Designing a minibinder for a MoaD/ThiS family protein

The target is a MoaD/ThiS family protein from a Candidatus Bathyarchaeota archaeon.

Target sequence: MLIIDRSVGSLRLKVKVNTYGFIAQKLGSRLEVEIEDKSTVKDLMGKLSERIKGFDLTQEIILVNGRAVKSDYLLNEGDEVTIMPAIVGG

Starting binder sequence: GRFRLDDGNLRLYEIYLPLDGKLREFEAVVVLFDDDSHKAALYLKDNPDDESQASMHVRMESEDTVTARVQLMKDGKYINEPQTFTFTRIR

Predicted complex (target, then binder):
Amino acid sequence: MLIIDRSVGSLRLKVKVNTYGFIAQKLGSRLEVEIEDKSTVKDLMGKLSERIKGFDLTQEIILVNGRAVKSDYLLNEGDEVTIMPAIVGG
Amino acid sequence: GRFRLDDGNLRLYEIYLPLDGKLREFEAVVVLFDDDSHKAALYLKDNPDDESQASMHVRMESEDTVTARVQLMKDGKYINEPQTFTFTRIR
């Protein structure tokens, strides 16, 4: 008999976060972050931004699985998020 | 240089700039927005955790050609002359 049981802990996602430059100096170059199910990139960046005195990480280069995404991208279990310091062009 | 286009992202390769008296190889990621603005990250190929400060202006000239004007900064000041690079597309 197979029983599938979902506890409160199963409502969370684990994402891998890779960081560069000054961001890595503040957060570490590699993190594993637990976040609530149905969380977006914006939600993740907000959580991480709190760890560095509210610095707004949404202004940096953010990739999920190697591709740029919009802030409303819905994260999946095991997603790899990369955060790199941005320079503004144009 | 060479570039790859992935869903509105440019990956730029073979960017050679003088740094600390030596020619160093950089790579870049560029995110293009609909209003012709962009964000970029510039990093050393062999040590991407080193922070690179720069101004970088990127223009897609055609489907197969990108140009970028790059000038490195240190401590808020430019440390070299701006250089213009041309990139051809990786298929």
């Amino acid at each position: 008999m197979l029983i599938i049981d979902r506890s409160v802990g199963s409502l969370r996602l684990k994402v891998k976060v890779n960081t560069y430059g000054f961001i890595a100096q503040k957060l570490g170059s590699r993190l594993e972050v637990e976040i609530e199910d149905k969380s977006t990139v914006k939600d993740l960046m907000g959580k991480l931004s709190e760890r560095i005195k509210g610095f707004d990480l949404t202004q940096e280069i953010i990739l999920v699985n190697g591709r740029a995404v919009k802030s409303d991208y819905l994260l999946n279990e095991g997603d790899e998020v990369t955060i790199m310091p941005a320079i503004v062009g144009g | 240089g060479r570039f790859r286009l992935d869903d509105g992202n440019l990956r730029l390769y073979e960017i050679y700039l003088p740094l600390d008296g030596k020619l160093r190889e950089f790579e870049a990621v560029v995110v293009l927005f609909d209003d012709d603005s962009h964000k970029a990250a510039l990093y050393l190929k062999d040590n991407p955790d080193d922070e690179s400060q720069a101004s970088m202006h990127v223009r897609m000239e055609s489907e197969d050609t990108v140009t970028a004007r790059v000038q490195l900064m240190k401590d808020g000041k430019y440390i070299n002359e701006p250089q213009t690079f041309t990139f051809t597309r990786i298929r």

All structures and binding outcomes here are computed, and none is measured.

Does pairing the binder changes H38R and K39Y raise, lower or preserve predicted binding? It lowers it. In the starting binder's fifth strand, His38 hydrogen-bonds to the backbone of target Gly90, while Lys39 bonds to that of target Gln59 and rests against Ile61. The variant cannot be placed reliably, and neither change can be blamed alone.

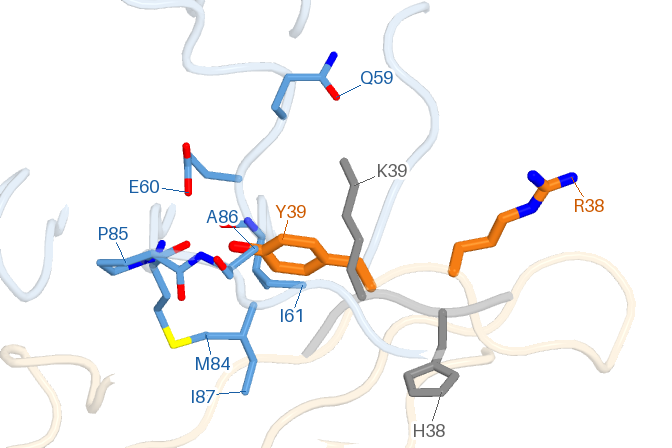
H38R and K39Y overlaid on the earlier pose near target Gln59, Ile61 and Ile87, with old side chains gray, new ones orange and target residues blue. Each close-up shows one of several predicted models, with close polar atoms joined by dashes; the text follows the consensus of the predictions, so the two can differ.

Is it true that K39E alters predicted binding very little? No, it deteriorates. The variant's placement is uncertain, but negatively charged glutamate probably cannot replace lysine as a hydrogen-bond donor to the target backbone.

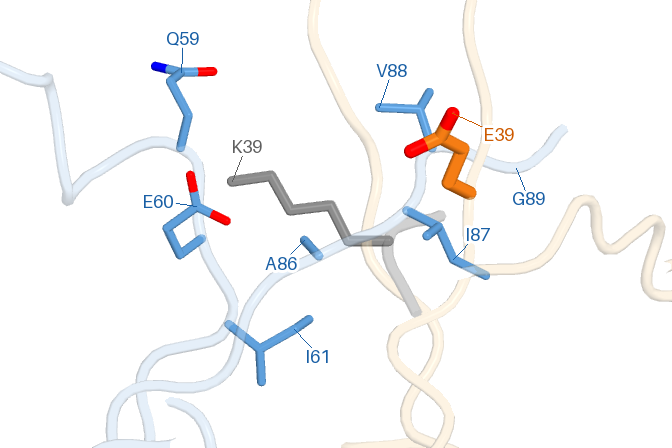
K39E overlaid on the earlier pose, beside target Gln59, Glu60 and Ile61.

Does A40M damage predicted binding? It does. Binder Ala40 lies against target Ile87, and their backbones share a hydrogen bond. No dependable pose emerges for methionine, whose bulk may hold the backbones apart.

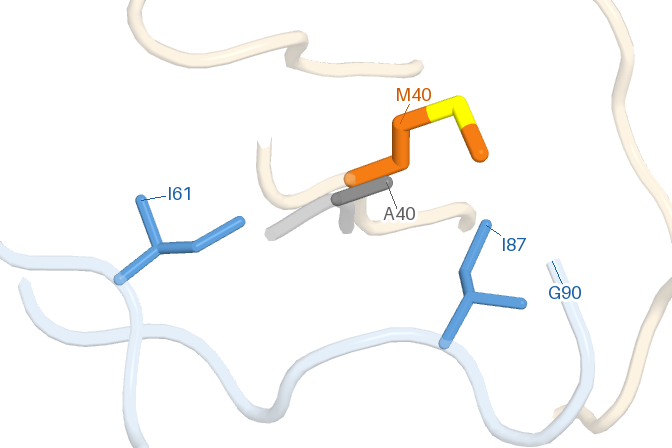
A40M with target Ile61, Ile87 and Gly90.

Will A41M strengthen, weaken or maintain modelled binding? It weakens it. Binder Ala41, also in the fifth strand, meets target Met84 with only a methyl group. A long side chain may crowd that spot, though the new contacts are unresolved.

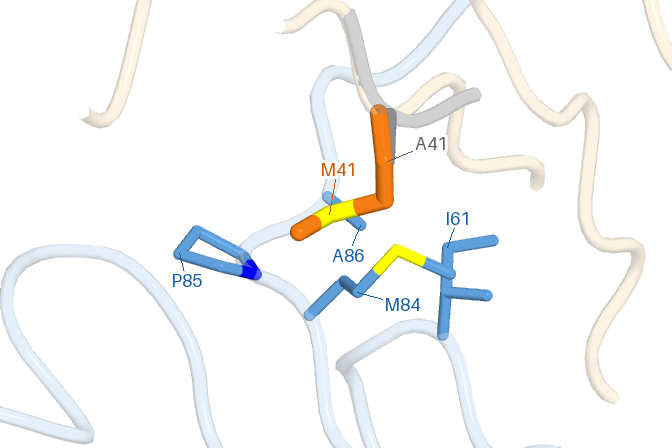
A41M overlaid on the earlier pose, near target Ile61, Met84 and Pro85.

Is computed binding much the same with K39I? No, it worsens. Isoleucine could in principle suit target Ile61, but it lacks lysine's reach and its hydrogen bond to the target backbone. Without a trustworthy pose, that explanation is tentative.

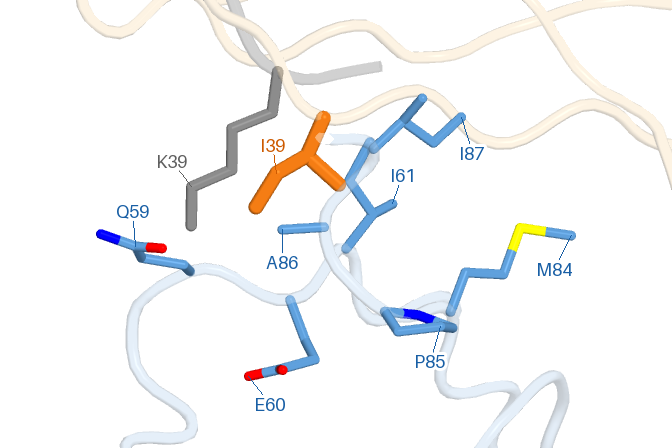
K39I with target Gln59, Ile61 and Ala86.

Does M56W harm expected binding? Yes, it suffers. Binder Met56, in the sixth strand, leans on target Ile87. Tryptophan's rigid rings may fit less readily than a flexible chain, although where they settle is unclear.

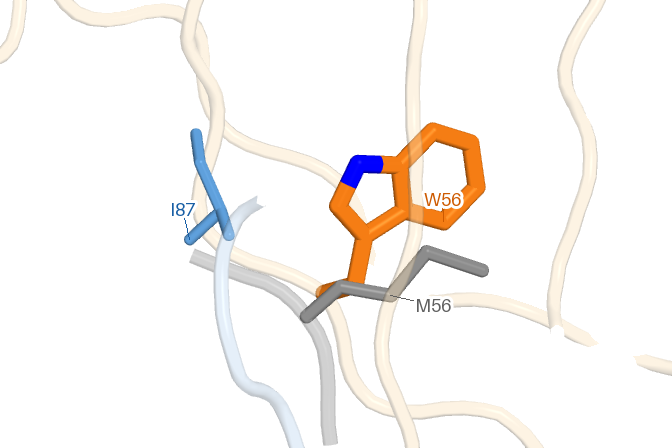
M56W beside target Ile87.

Do R11S and K39G together raise, lower or preserve predicted affinity? They lower it. Binder Arg11, in the second strand, hydrogen-bonds to the backbone of target Gly66. Shortening both it and binder Lys39 probably removes links to the target backbone, but the variant has no reliable pose and the two effects cannot be separated.

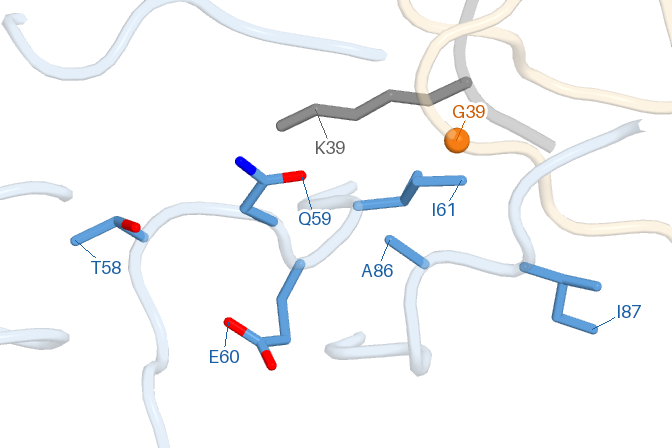
K39G near target Gln59, Glu60 and Ile61.

Is it true that N9G hardly affects modelled binding? No, it declines. Binder Asn9, in the second strand, only grazes target Leu63, Gly66, Arg67 and Ala68. The new arrangement is uncertain, but glycine may give up even that contact or loosen the strand.

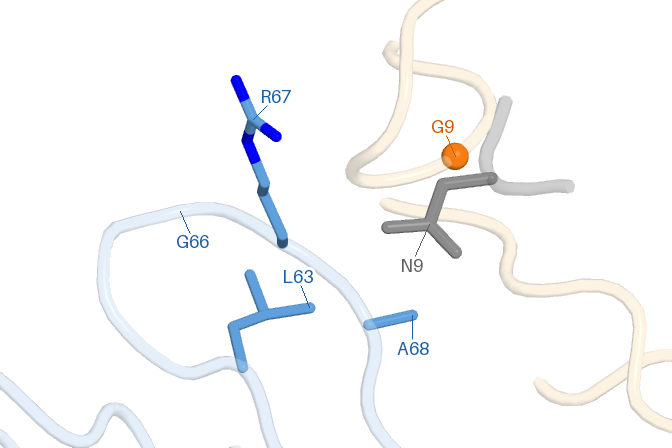
N9G with target Leu63, Gly66, Arg67 and Ala68.

Does N9V damage predicted binding? It doesn't; binding improves greatly, and this variant replaces the start as the running best. Valine settles against target Arg67 and Ala68, which asparagine only brushed, although binder Val31 loses its contact with Ala68. A branched, nonpolar side chain that favors strands plausibly fills this site better than asparagine or glycine.

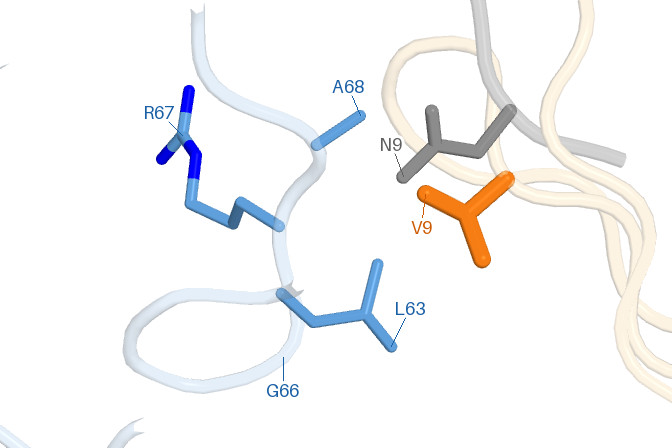
N9V with target Leu63, Gly66, Arg67 and Ala68.

With Val9 carried forward, does E51M increase, decrease or maintain computed binding? It decreases it. Binder Glu51, in a loop, skims target Gly21, Phe22 and Gln25, whereas methionine presses against Tyr20, Gly21, Met84 and Pro85. Meanwhile binder Tyr43 loses target Tyr20, and binder Asp49 loses target Ala24. The new contacts may be displacing more useful ones.

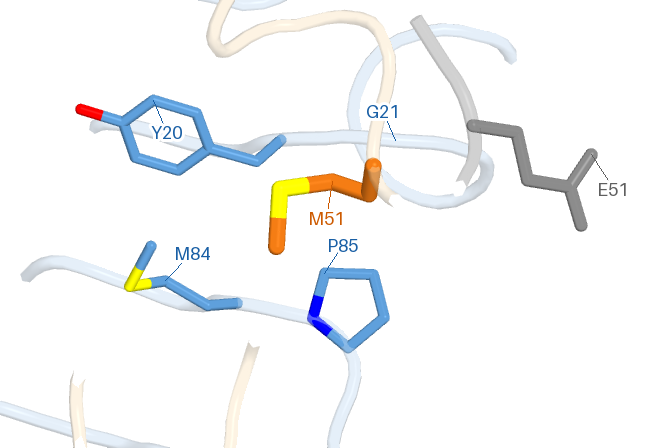
E51M near target Tyr20, Gly21, Met84 and Pro85, with the old binder overlaid on the new pose.

Do L42R and M56L leave predicted binding nearly unchanged? No, it deteriorates sharply. Binder position 42, in the fifth strand, scarcely reaches target Ile87 with either side chain. Binder Met56 makes backbone hydrogen bonds with target Val88 and Gly90, but leucine keeps only glancing contact with that tail. Binder Asp7 also loses its salt bridge to target Arg67, while binder Val31 and Glu51 gain contact with target Ala68 and Phe22, respectively. A looser hold on the tail may explain the drop, though neither change is tested alone.

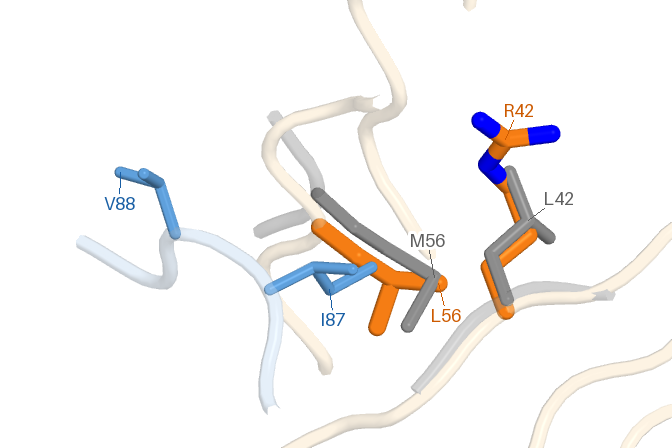
L42R and M56L with target Ile87 and Val88.

Do D49A and D50A hurt modelled binding? They don't; it improves, and both join the running best. In this binder loop, position 49 keeps its backbone hydrogen bond to target Gln25 but loses contact with Ala24, and position 50 still only skirts target Gly21 and Gln25. The salt bridge from binder Asp7 to target Arg67 disappears. These contacts do not explain the gain, though shedding two charges may make the loop easier to draw out of water.

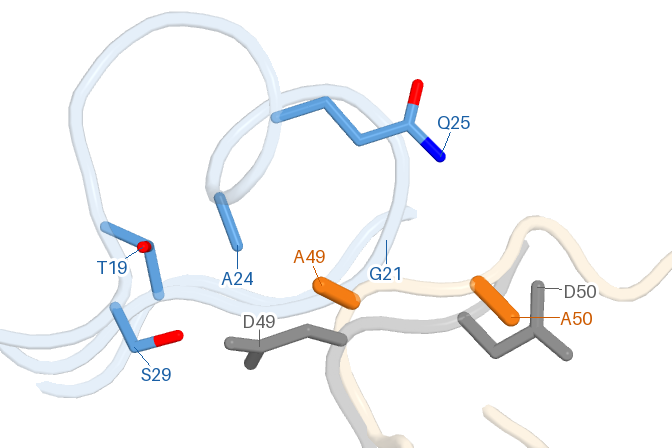
D49A and D50A near target Gly21, Ala24 and Gln25.

Will G8N with S52V raise, lower or preserve expected binding? The pair raises it, and both are carried forward. Neither binder loop position had a steady contact before. Now Asn8 lightly touches target Ala68, Val52 brushes target Ile87, and binder Lys39 gains contact with target Ala86. These small additions may add up, but neither change can take sole credit.

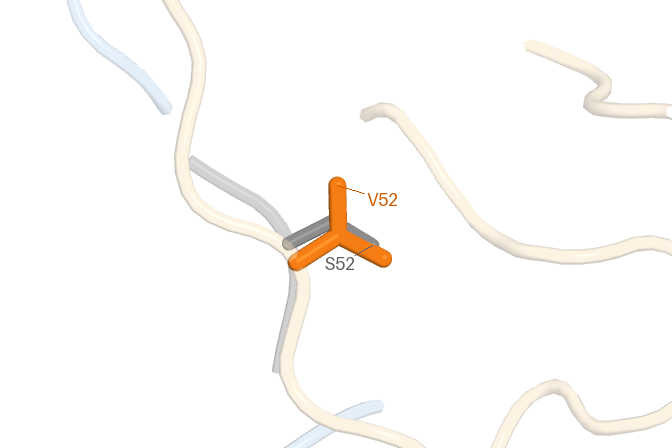
S52V, with no target residue near enough to be drawn.

Is it true that S37A and A41G make little difference to predicted binding? No, it falls. In the binder's fifth strand, position 37 loses its faint contact with target Gly90, and Gly41 gives up target Met84, merely grazing Ile61, Pro85 and Ile87. Binder Lys39 loses target Ala86, although it and binder Met56 gain hydrogen bonds to the target backbone at Glu60 and Gly90, respectively. The missing methyl at 41 is a plausible but unisolated cause.

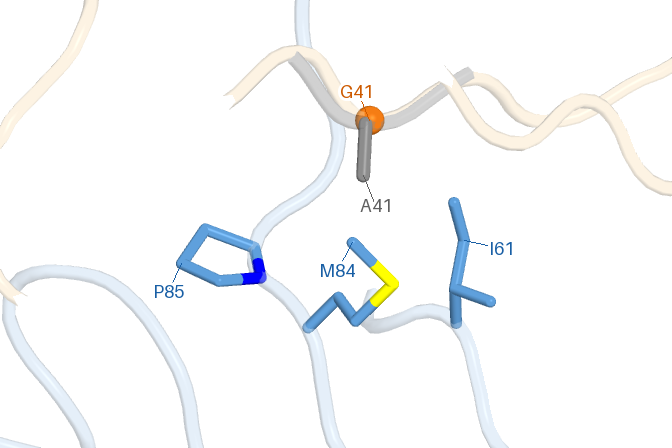
A41G with target Ile61, Met84 and Pro85.

Do K39R and A49S damage computed binding? They don't; it stays about level, and the running best stands. Binder Arg39 retains lysine's contacts with target Ile61 and Ala86 and adds a hydrogen bond to the Glu60 backbone. Binder Ser49 keeps the backbone bond to target Gln25. Arginine probably serves because it too is long and positively charged.

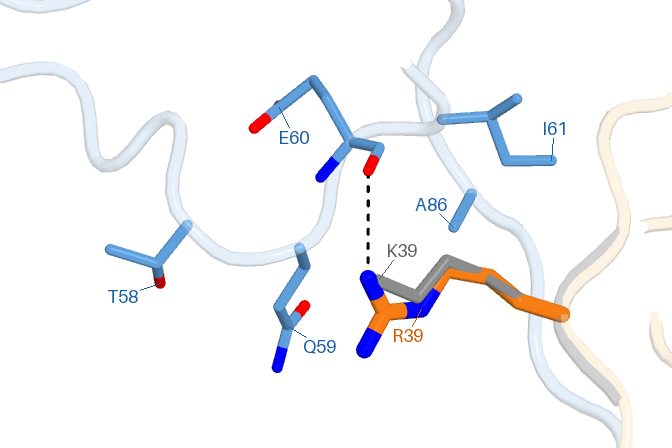
K39R with target Glu60, Ile61 and Ala86.

Do A41S and H57S strengthen, weaken or preserve predicted binding? They roughly preserve it, and neither is kept. Binder Ser41 stays against target Met84 and adds a hydrogen bond to the Pro85 backbone. In the binder's sixth strand, Ser57 loses histidine's contact with target Gly89, and Ala54 loses its backbone bond with target Val88. Binder Lys39 also parts from target Ala86. Gains and losses may cancel.

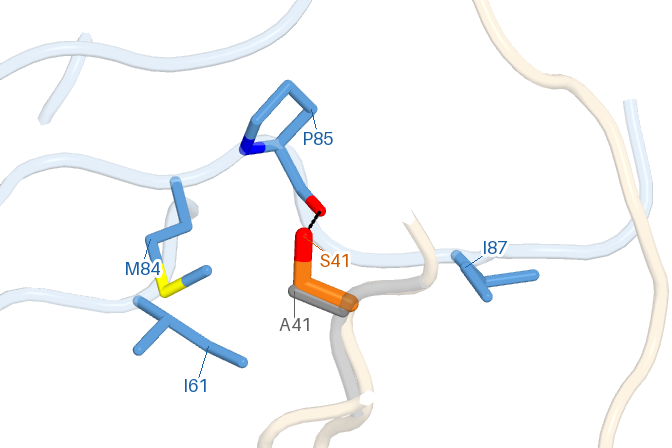
A41S with target Ile61, Met84, Pro85 and Ile87.

The best design overall carries G8N, N9V, D49A, D50A and S52V, and is predicted to bind far better than the start, with a confidently modelled interface.

Final binder sequence: GRFRLDDNVLRLYEIYLPLDGKLREFEAVVVLFDDDSHKAALYLKDNPAAEVQASMHVRMESEDTVTARVQLMKDGKYINEPQTFTFTRIR

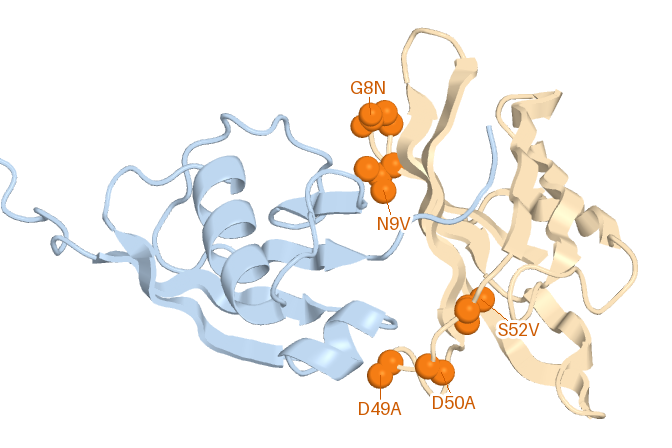
The final complex, with the target pale blue, the binder pale orange and side chains that differ from the start as orange spheres.

The predictions favor a binder that holds the target's tail through backbone hydrogen bonds, from binder Ala40 to target Ile87 and from binder Ala54 and Met56 to target Val88, with binder His38 at target Gly90. Alongside, binder Val29, Val31, Ala41 and Tyr43 cover target Tyr20, Ile61, Ala68 and Met84, and binder Arg11 reaches the backbone of target Gly66.

On the binder, they most clearly favor valine at 9, against target Arg67 and Ala68. They also favor a long, positive side chain at 39, alanine at 40, alanine or perhaps serine at 41, and flexible methionine at 56. In the loops, alanines at 49 and 50 are favored as a pair, as is Asn8 with Val52. They disfavor bulk at 40 and 41, tryptophan at 56, glutamate or isoleucine at 39, methionine at 51, and glycine at 9 and probably at other strand positions facing the target.